# Mutating a minibinder against a cobalt-precorrin-6B methyltransferase

The target is the probable cobalt-precorrin-6B C(15)-methyltransferase (decarboxylating) from Methanosarcina mazei.

Target sequence: MSEIVSVSGGPTKPEIIAVSLSKLGLKDGDRFADVGCGTGSVSIEAARIARNLTIYAIDARKEALLATETNFKNFGIENARILAGEASDILGSEKTIDSIDCAFVGGTKNIGSILAKLVEKKARSIVVNAVRIETVVRTIEAMKSLDIFDEVIHVAVSRSFPIAGETMFKPENPVYIVVGKKQS

Starting binder sequence: NRTEKLYQYLQLKELQFESKQFFFNLMKKSSDKEEVRKIYKLSKKVDKKFRQILRDFQRKHLDN

This is the structural model for those sequences.
């Protein structure tokens, strides 16, 4: 069995996870939402950084939920709930989710509604990964309207690749990391 | 307005990435070490120009 069971498009790259988690500022005991969780790789790495997380892994795709379930079992992620559905609906209707401390958002359909619900849940830190320009602009505008916009980081990774005996660099698809913070 | 300028800035960044992909794919098609090196040097010149354009655009339209 592979170490990470993947879905179409594969898991979030390690460099993108590292920057995203660095900006989240997870603390032990946080209630952490992984929105558009895909393979669950972000949640797995979050659990390595902060102890005793309560994890809510949310995705609407059946294959993503199955991959996340398998990967959480393989990596010993125990205090997690895997929730099927659209994230703003789940956050609004699930009674046992009283608060969210930090959230990672990899699935950006309905980003405005998702951000509004996370703010209602008192999230202190929200990180959105976006690749499409329209999503980046919409996310920044939504965060500003909610008075949480902090910064946007453009992460462009180039990975070594041999061509004709030379070490060249394969450009990977860049990611915009849009950071929201609760104002004090 | 500022939102339109941000969108234009991001379009320029997308073109910069596409340029990097173009040169990478062009190098991948070659088996000649000297040709690969020449393509690489050209790609770096083009990328430097993109960085200059992006910096100037940001200073003019997005800062302050």
């Amino acid at each position: 069995m592979s170490e990470i069971v993947s879905v179409s498009g594969g898991p979030t790259k390690p460099e993108i996870i590292a920057v995203s988690l660095s900006k989240l500022g997870l603390k032990d005991g946080d209630r952490f939402a992984d929105v558009g969780c895909g393979t669950g790789s972000v949640s797995i790495e979050a659990a390595r950084i902060a102890r005793n997380l309560t994890i809510y892994a949310i995705d609407a795709r059946k294959e993503a939920l199955l991959a996340t379930e398998t990967n959480f079992k393989n990596f010993g992620i125990e205090n997690a709930r895997i929730l099927a559905g659209e994230a703003s609906d789940i956050l609004g209707s699930e009674k046992t989710i009283d608060s969210i401390d930090c959230a990672f958002v990899g699935g950006t359909k309905n980003i405005g509604s998702i951000l509004a619900k996370l703010v209602e849940k008192k999230a202190r830190s929200i990180v959105v990964n976006a690749v499409r320009i329209e999503t980046v602009v919409r996310t920044i505008e939504a965060m500003k309207s909610l008075d949480i916009f902090d910064e946007v980081i453009h992460v462009a990774v180039s990975r070594s690749f041999p061509i004709a005996g030379e070490t060249m660099f394969k450009p990977e698809n860049p990611v915009y990391i849009v950071v929201g913070k609760k104002q004090s | 307005n500022r939102t339109e300028k941000l969108y234009q800035y991001l379009q320029l960044k997308e073109l910069q990435f596409e340029s990097k992909q173009f040169f990478f794919n062009l190098m991948k098609k070659s088996s000649d070490k000297e040709e690969v090196r020449k393509i690489y040097k050209l790609s770096k010149k083009v990328d430097k120009k993109f960085r200059q354009i992006l910096r100037d655009f940001q200073r003019k339209h997005l800062d302050n």

All structures and binding effects described here are computed predictions, not measurements.

## Trial 1: T3->E

T3->E, in the binder's first helix, is predicted to diminish binding sharply. T3 forms a hydrogen bond with target E141, whereas the mutant has no reliable placement on the target. Repulsion between the two negatively charged glutamates is the likely cause. The starting design remains the current lead.

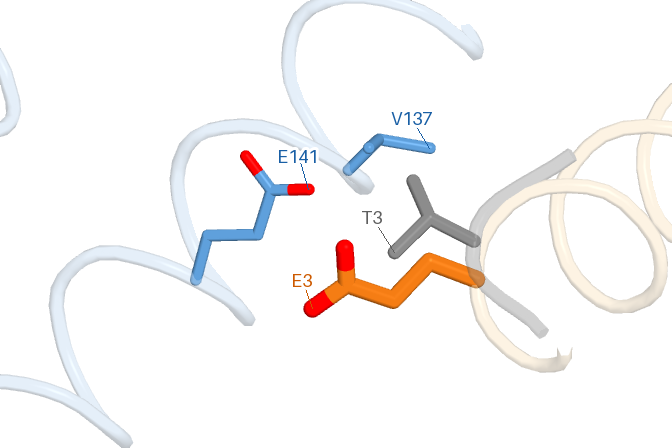
T3->E is shown with target V137 and E141, with the old side chain in gray, the new one in orange and target residues in blue. Throughout, dashed lines are the polar contacts of just the one model drawn; the description keeps to bonds found in a majority of the models.

## Trial 2: V36->Y

With V36->Y in the second helix, the design ranks far lower and is discarded. V36 nestles against the hydrophobic side chains of target I163 and M168. With tyrosine, no convincing complex emerges, which suggests that a space suited to valine cannot hold an aromatic ring.

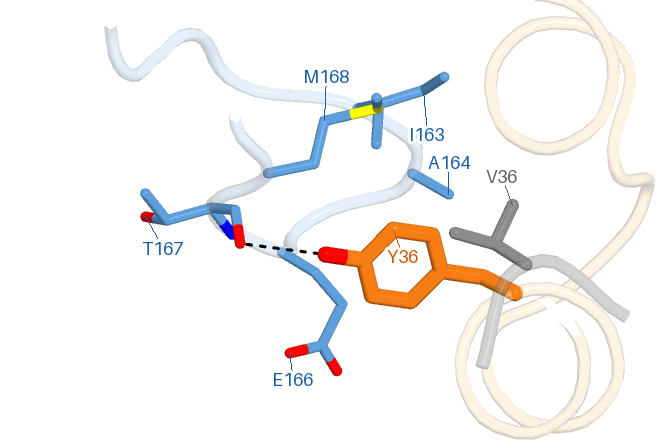
V36->Y is shown with target I163, E166 and M168.

## Trial 3: F17->H + K20->Q + S43->G

Predicted binding is greatly reduced by F17->H + K20->Q + S43->G, so none is kept. On the first helix, F17 lies along the target stretch from P171 to P174, and K20 also touches target P171. S43, on the second helix, has no lasting target contact.

The mutant's position is uncertain. Histidine offers less hydrophobic surface than phenylalanine, and glycine tends to destabilize helices, but the three effects cannot be separated.

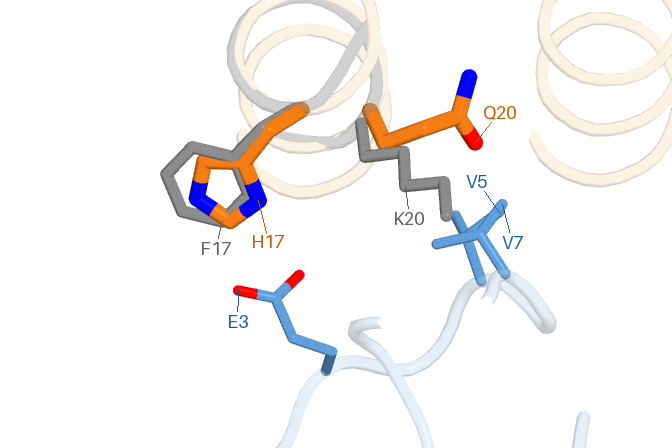
F17->H + K20->Q is shown with target E3, V5 and V7, with the old binder laid onto the new pose.

## Trial 4: T3->R + K13->R + K33->S

T3->R + K13->R + K33->S is predicted to boost binding, and this design becomes the current lead. R3 replaces threonine's hydrogen bond to target E141 with a salt bridge and also rests against target V137. Further along the first helix, R13 keeps lysine's hydrogen bond to target H154 and reaches target Y176 too.

On the second helix, S33 still touches target E166 but gives up lysine's salt bridge, while the unchanged Y40 gains contact with target F169. The new charge pair at position 3 is an appealing explanation given trial 1, although no single mutation can be credited.

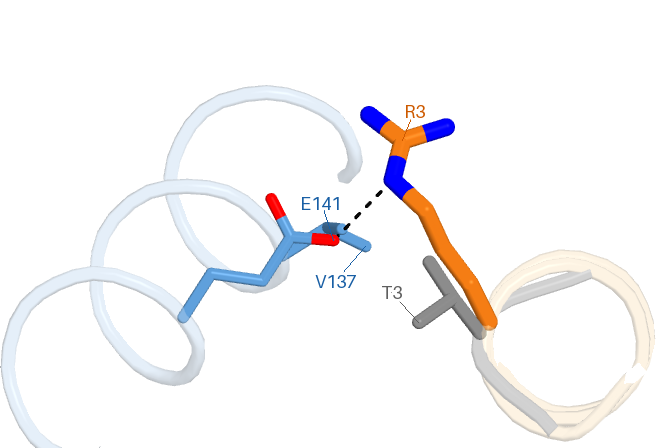
T3->R is shown with target V137 and E141.

## Trial 5: E14->V

E14->V leaves predicted binding essentially unchanged and is not adopted. E14, on the first helix, leans on target I133, which the shorter valine only grazes. Binder R13 loses its hydrogen bond to target H154, while binder M27 gains contact with target I163. These changes may offset one another, or each may matter little.

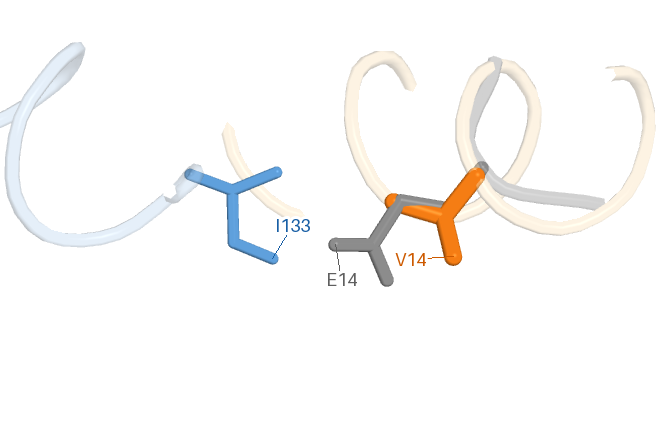
E14->V is shown with target I133.

## Trial 6: R13->Q + S33->K + V36->W

The combination R13->Q + S33->K + V36->W ranks far lower than the current lead and is dropped. Beforehand, R13 engages target H154 and Y176, S33 touches target E166, and V36 fits against target I163, E166 and M168. Afterward, the binder cannot be placed with confidence. Crowding by W36 is the main suspect, since tyrosine alone at that position has a similar effect.

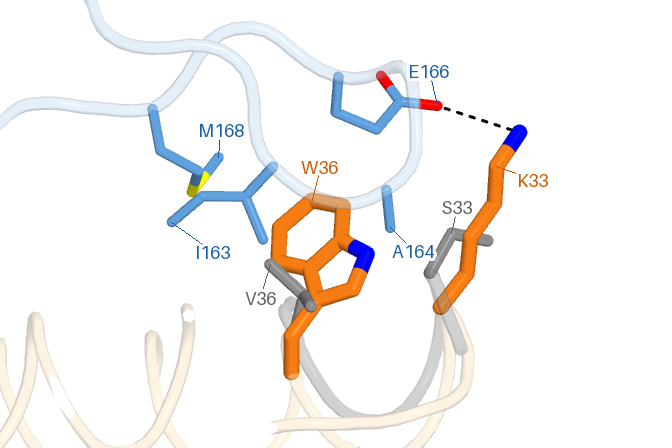
V36->W + S33->K is shown with target I163, A164, E166 and M168.

## Trial 7: L15->E + Y40->N + S43->G

L15->E + Y40->N + S43->G is predicted to be very harmful, and the current lead stands. Neither L15, on the first helix, nor S43 contacts the target consistently, but Y40 covers target M168 and F169. The mutant yields no dependable binding arrangement. Loss of the aromatic ring could explain this, although the other mutations might also weaken the binder's fold.

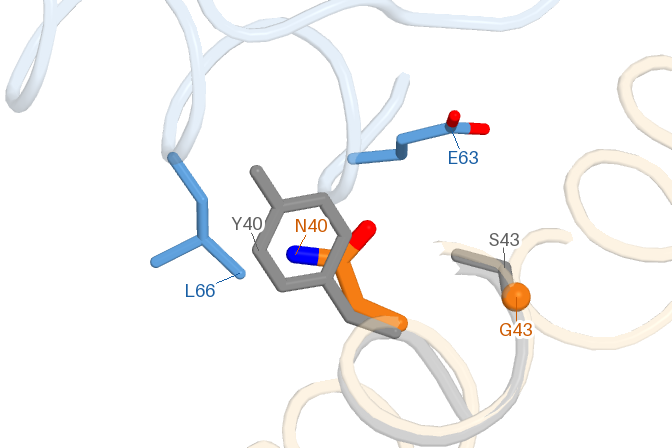
Y40->N + S43->G is shown with target E63 and L66, with the old binder superimposed on the new pose.

## Trial 8: Y40->V

With Y40->V alone, predicted binding is greatly reduced, so tyrosine stays. Valine retains the contact with target M168 but no longer reaches target F169. One helical turn away, binder V36 loses touch with target I163 and E166, although binder M27 picks up target I163. Hydrophobicity alone seems insufficient at position 40: the large ring probably both spans the patch and helps seat the second helix.

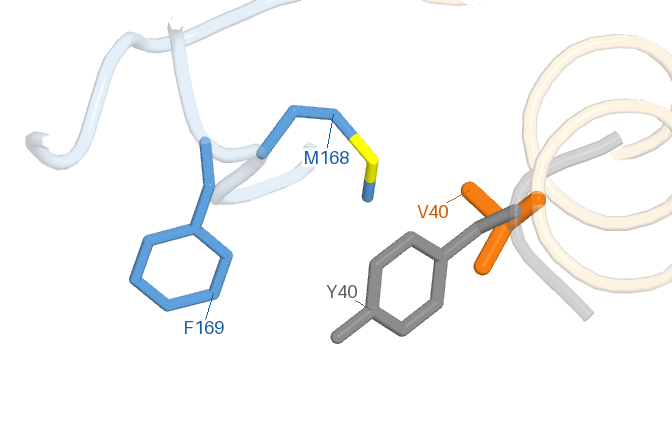
Y40->V is shown with target M168 and F169.

## Trial 9: Y7->I

Y7->I, in the first helix, is predicted to be harmless but brings no clear gain, so the current lead is retained. Y7 rests on target I133, whereas isoleucine only brushes target I133 and V137. Binder Q11 gains contact with target I133, but R3 fits less closely against target E141 and R13 loses its hydrogen bond to target H154. This aromatic ring appears dispensable.

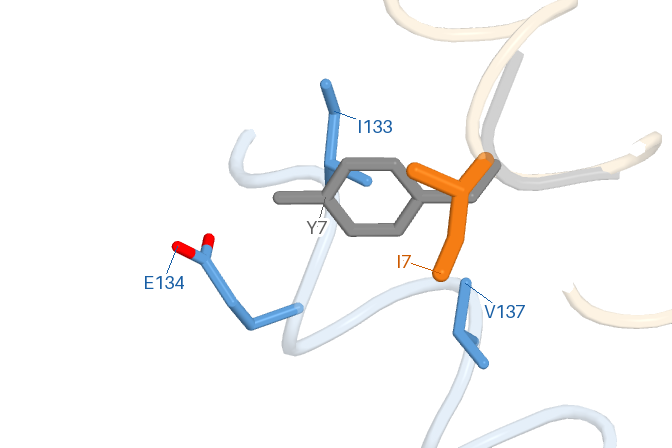
Y7->I is shown with target I133, E134 and V137.

## Trial 10: S33->K + Y40->N + S43->G

Together, S33->K + Y40->N + S43->G are predicted to diminish binding severely and are set aside. In the current lead, S33 meets target E166 and Y40 meets target M168 and F169; the mutant complex is too uncertain to interpret. Because the starting design accommodates K33, suspicion falls on the missing ring at position 40, in line with trial 8. Glycine may contribute as well.

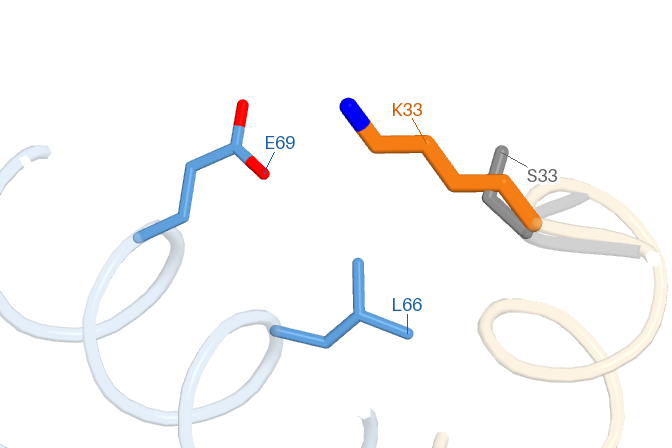
S33->K is shown with target L66 and E69, with the old binder laid onto the new pose.

## Trial 11: S33->W

The S33->W design ranks far lower and is not carried forward. Serine sits against target E166, but with tryptophan the binder finds no well-defined position. Both serine and the much longer lysine can occupy this site, so the trouble may lie in putting a rigid, largely nonpolar ring beside a carboxylate.

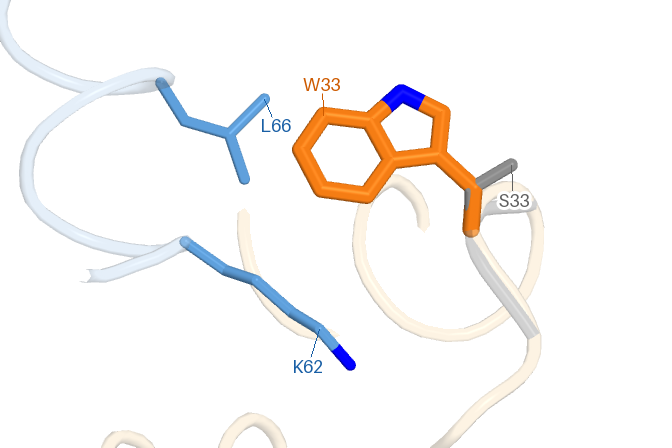
S33->W is shown with target K62 and L66, with the old binder superimposed on the new pose.

## Trial 12: R13->Q

R13->Q on its own is predicted to be helpful and joins the current lead. Like arginine, glutamine touches target H154 and Y176, but it forms hydrogen bonds with both, where arginine bonds only with the histidine. The gain could come from that added bond or from removing a positive charge. The result also suggests that Q13 is not the cause of the drop in trial 6: a useful mutation can be masked by its companions.

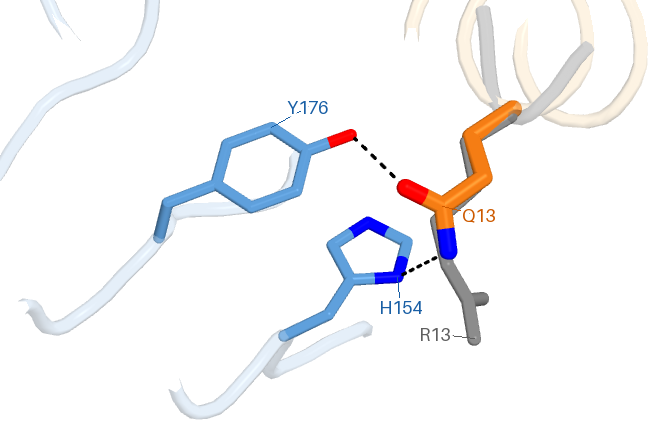
R13->Q is shown with target H154 and Y176.

## Trial 13: Q13->W

After Q13->W, predicted binding is about the same, and glutamine is kept. Tryptophan lies against target H154 but loses glutamine's hydrogen bonds and its contact with target Y176. Binder E14 now forms a hydrogen bond with that tyrosine, while binder R2 comes near the like-charged target K144. Glutamine's hydrogen bonds thus seem replaceable, perhaps because E14 compensates or because being uncharged matters more at position 13.

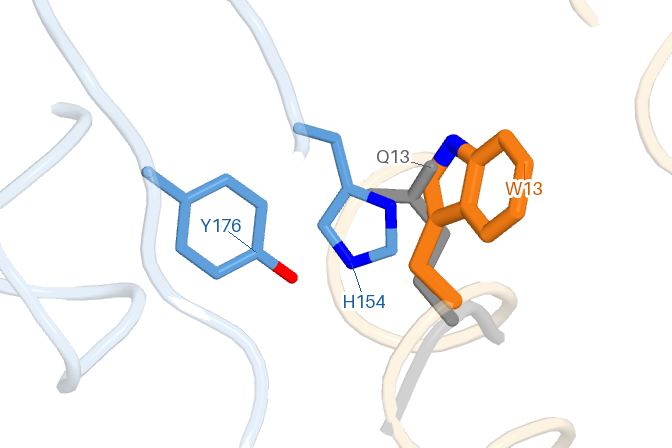
Q13->W is shown with target H154 and Y176.

## Trial 14: Y7->I

Y7->I, now made alongside Q13, ranks slightly higher and enters the current lead. In this background, Y7 contacts target I133 and E134 and forms a hydrogen bond with the latter. Isoleucine makes only glancing contact with target I133 and V137, so the contacts do not explain the small gain. Taken with trial 9, the result suggests a weak preference at most.

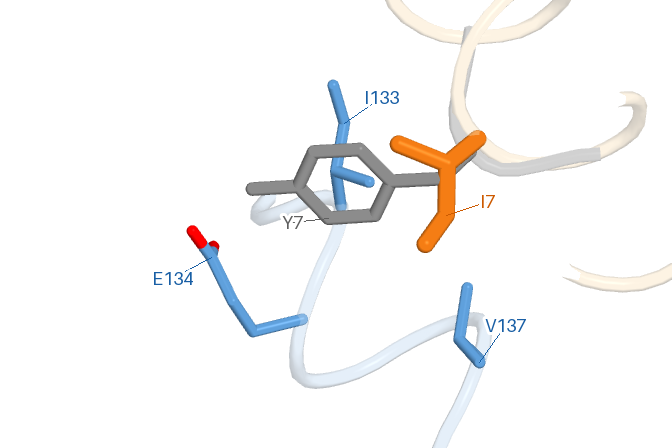
Y7->I is shown with target I133, E134 and V137.

## Trial 15: Q13->R + E14->Q + F22->E

Q13->R + E14->Q + F22->E, all in the first helix, is predicted to be harmful and is rejected. R13 still touches target H154 but lacks glutamine's hydrogen bonds to target H154 and Y176. Binder positions 14 and 11 both lose their hold on target I133. Position 22 has no persistent target contact in either design. The return to arginine plausibly contributes, given trial 12, but its share is unknown.

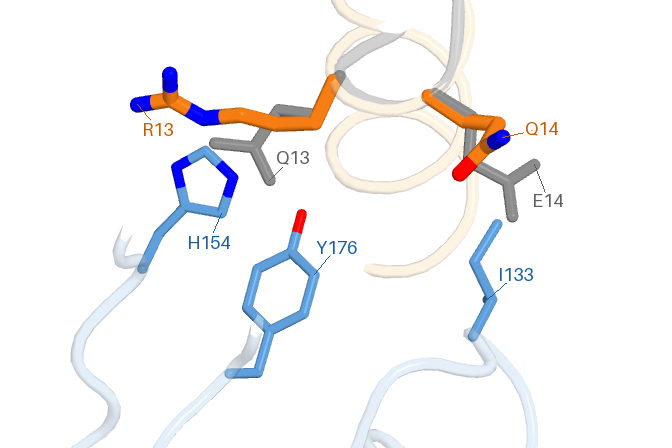
Q13->R + E14->Q is shown with target I133, H154 and Y176.

## Trial 16: Q13->K

With Q13->K, which restores the starting residue, predicted binding is reduced, and Q13 stays. Lysine preserves the hydrogen bond to target H154 but no longer engages target Y176. Binder Q11 also loses contact with target I133, and binder R2 approaches the positive charge of target K144. Since lysine and arginine both rank below glutamine while tryptophan matches it, an uncharged side chain appears to suit this site.

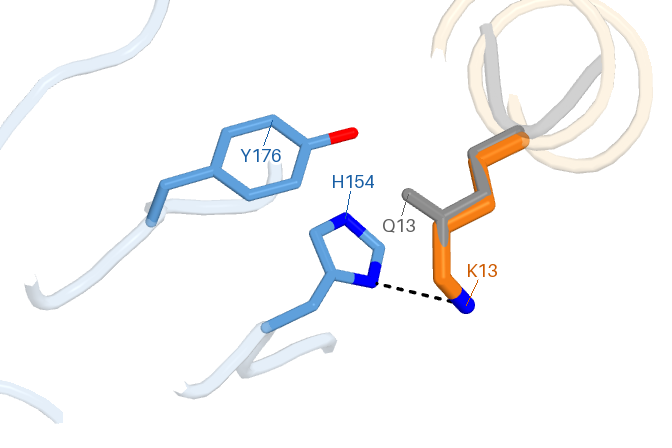
Q13->K is shown with target H154 and Y176.

## The final design

The best design is the one from trial 14, which differs from the start by T3->R + Y7->I + K13->Q + K33->S. It ranks far higher than the starting design, and its interface is predicted with moderate confidence.

Final binder sequence: NRREKLIQYLQLQELQFESKQFFFNLMKKSSDSEEVRKIYKLSKKVDKKFRQILRDFQRKHLDN

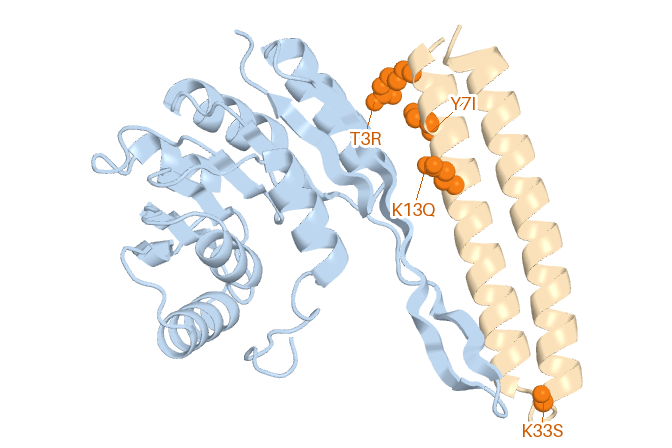
The final complex is shown with the target in pale blue, the binder in pale orange and the side chains that differ from the start as orange spheres.

## What this target wants from a binder

On the first helix, the predictions favor arginine at position 3, opposite target E141, although it is tested only in combination; glutamate there is strongly disfavored. Position 13, facing target H154 and Y176, does better with an uncharged residue, glutamine or tryptophan, than with lysine or arginine. Positions 7 and 14 appear more forgiving, accepting isoleucine and valine respectively.

Hydrophobic side chains carry much of the modelled interface. L10 meets target I133, V136 and Y176, F17 follows target P171 to P174, F24 contacts target F161, I163 and F169 to P171, and M27 touches target M168. None is mutated alone, so the case for keeping them rests mainly on their contacts.

On the second helix, the predictions favor a compact valine at position 36 and a large aromatic tyrosine at position 40, both against target M168. Target E166 has polar partners in the final model, forming a hydrogen bond with S33 and a salt bridge with R37. The changes to avoid here are bulky aromatic rings at positions 33 and 36 and a small side chain at position 40.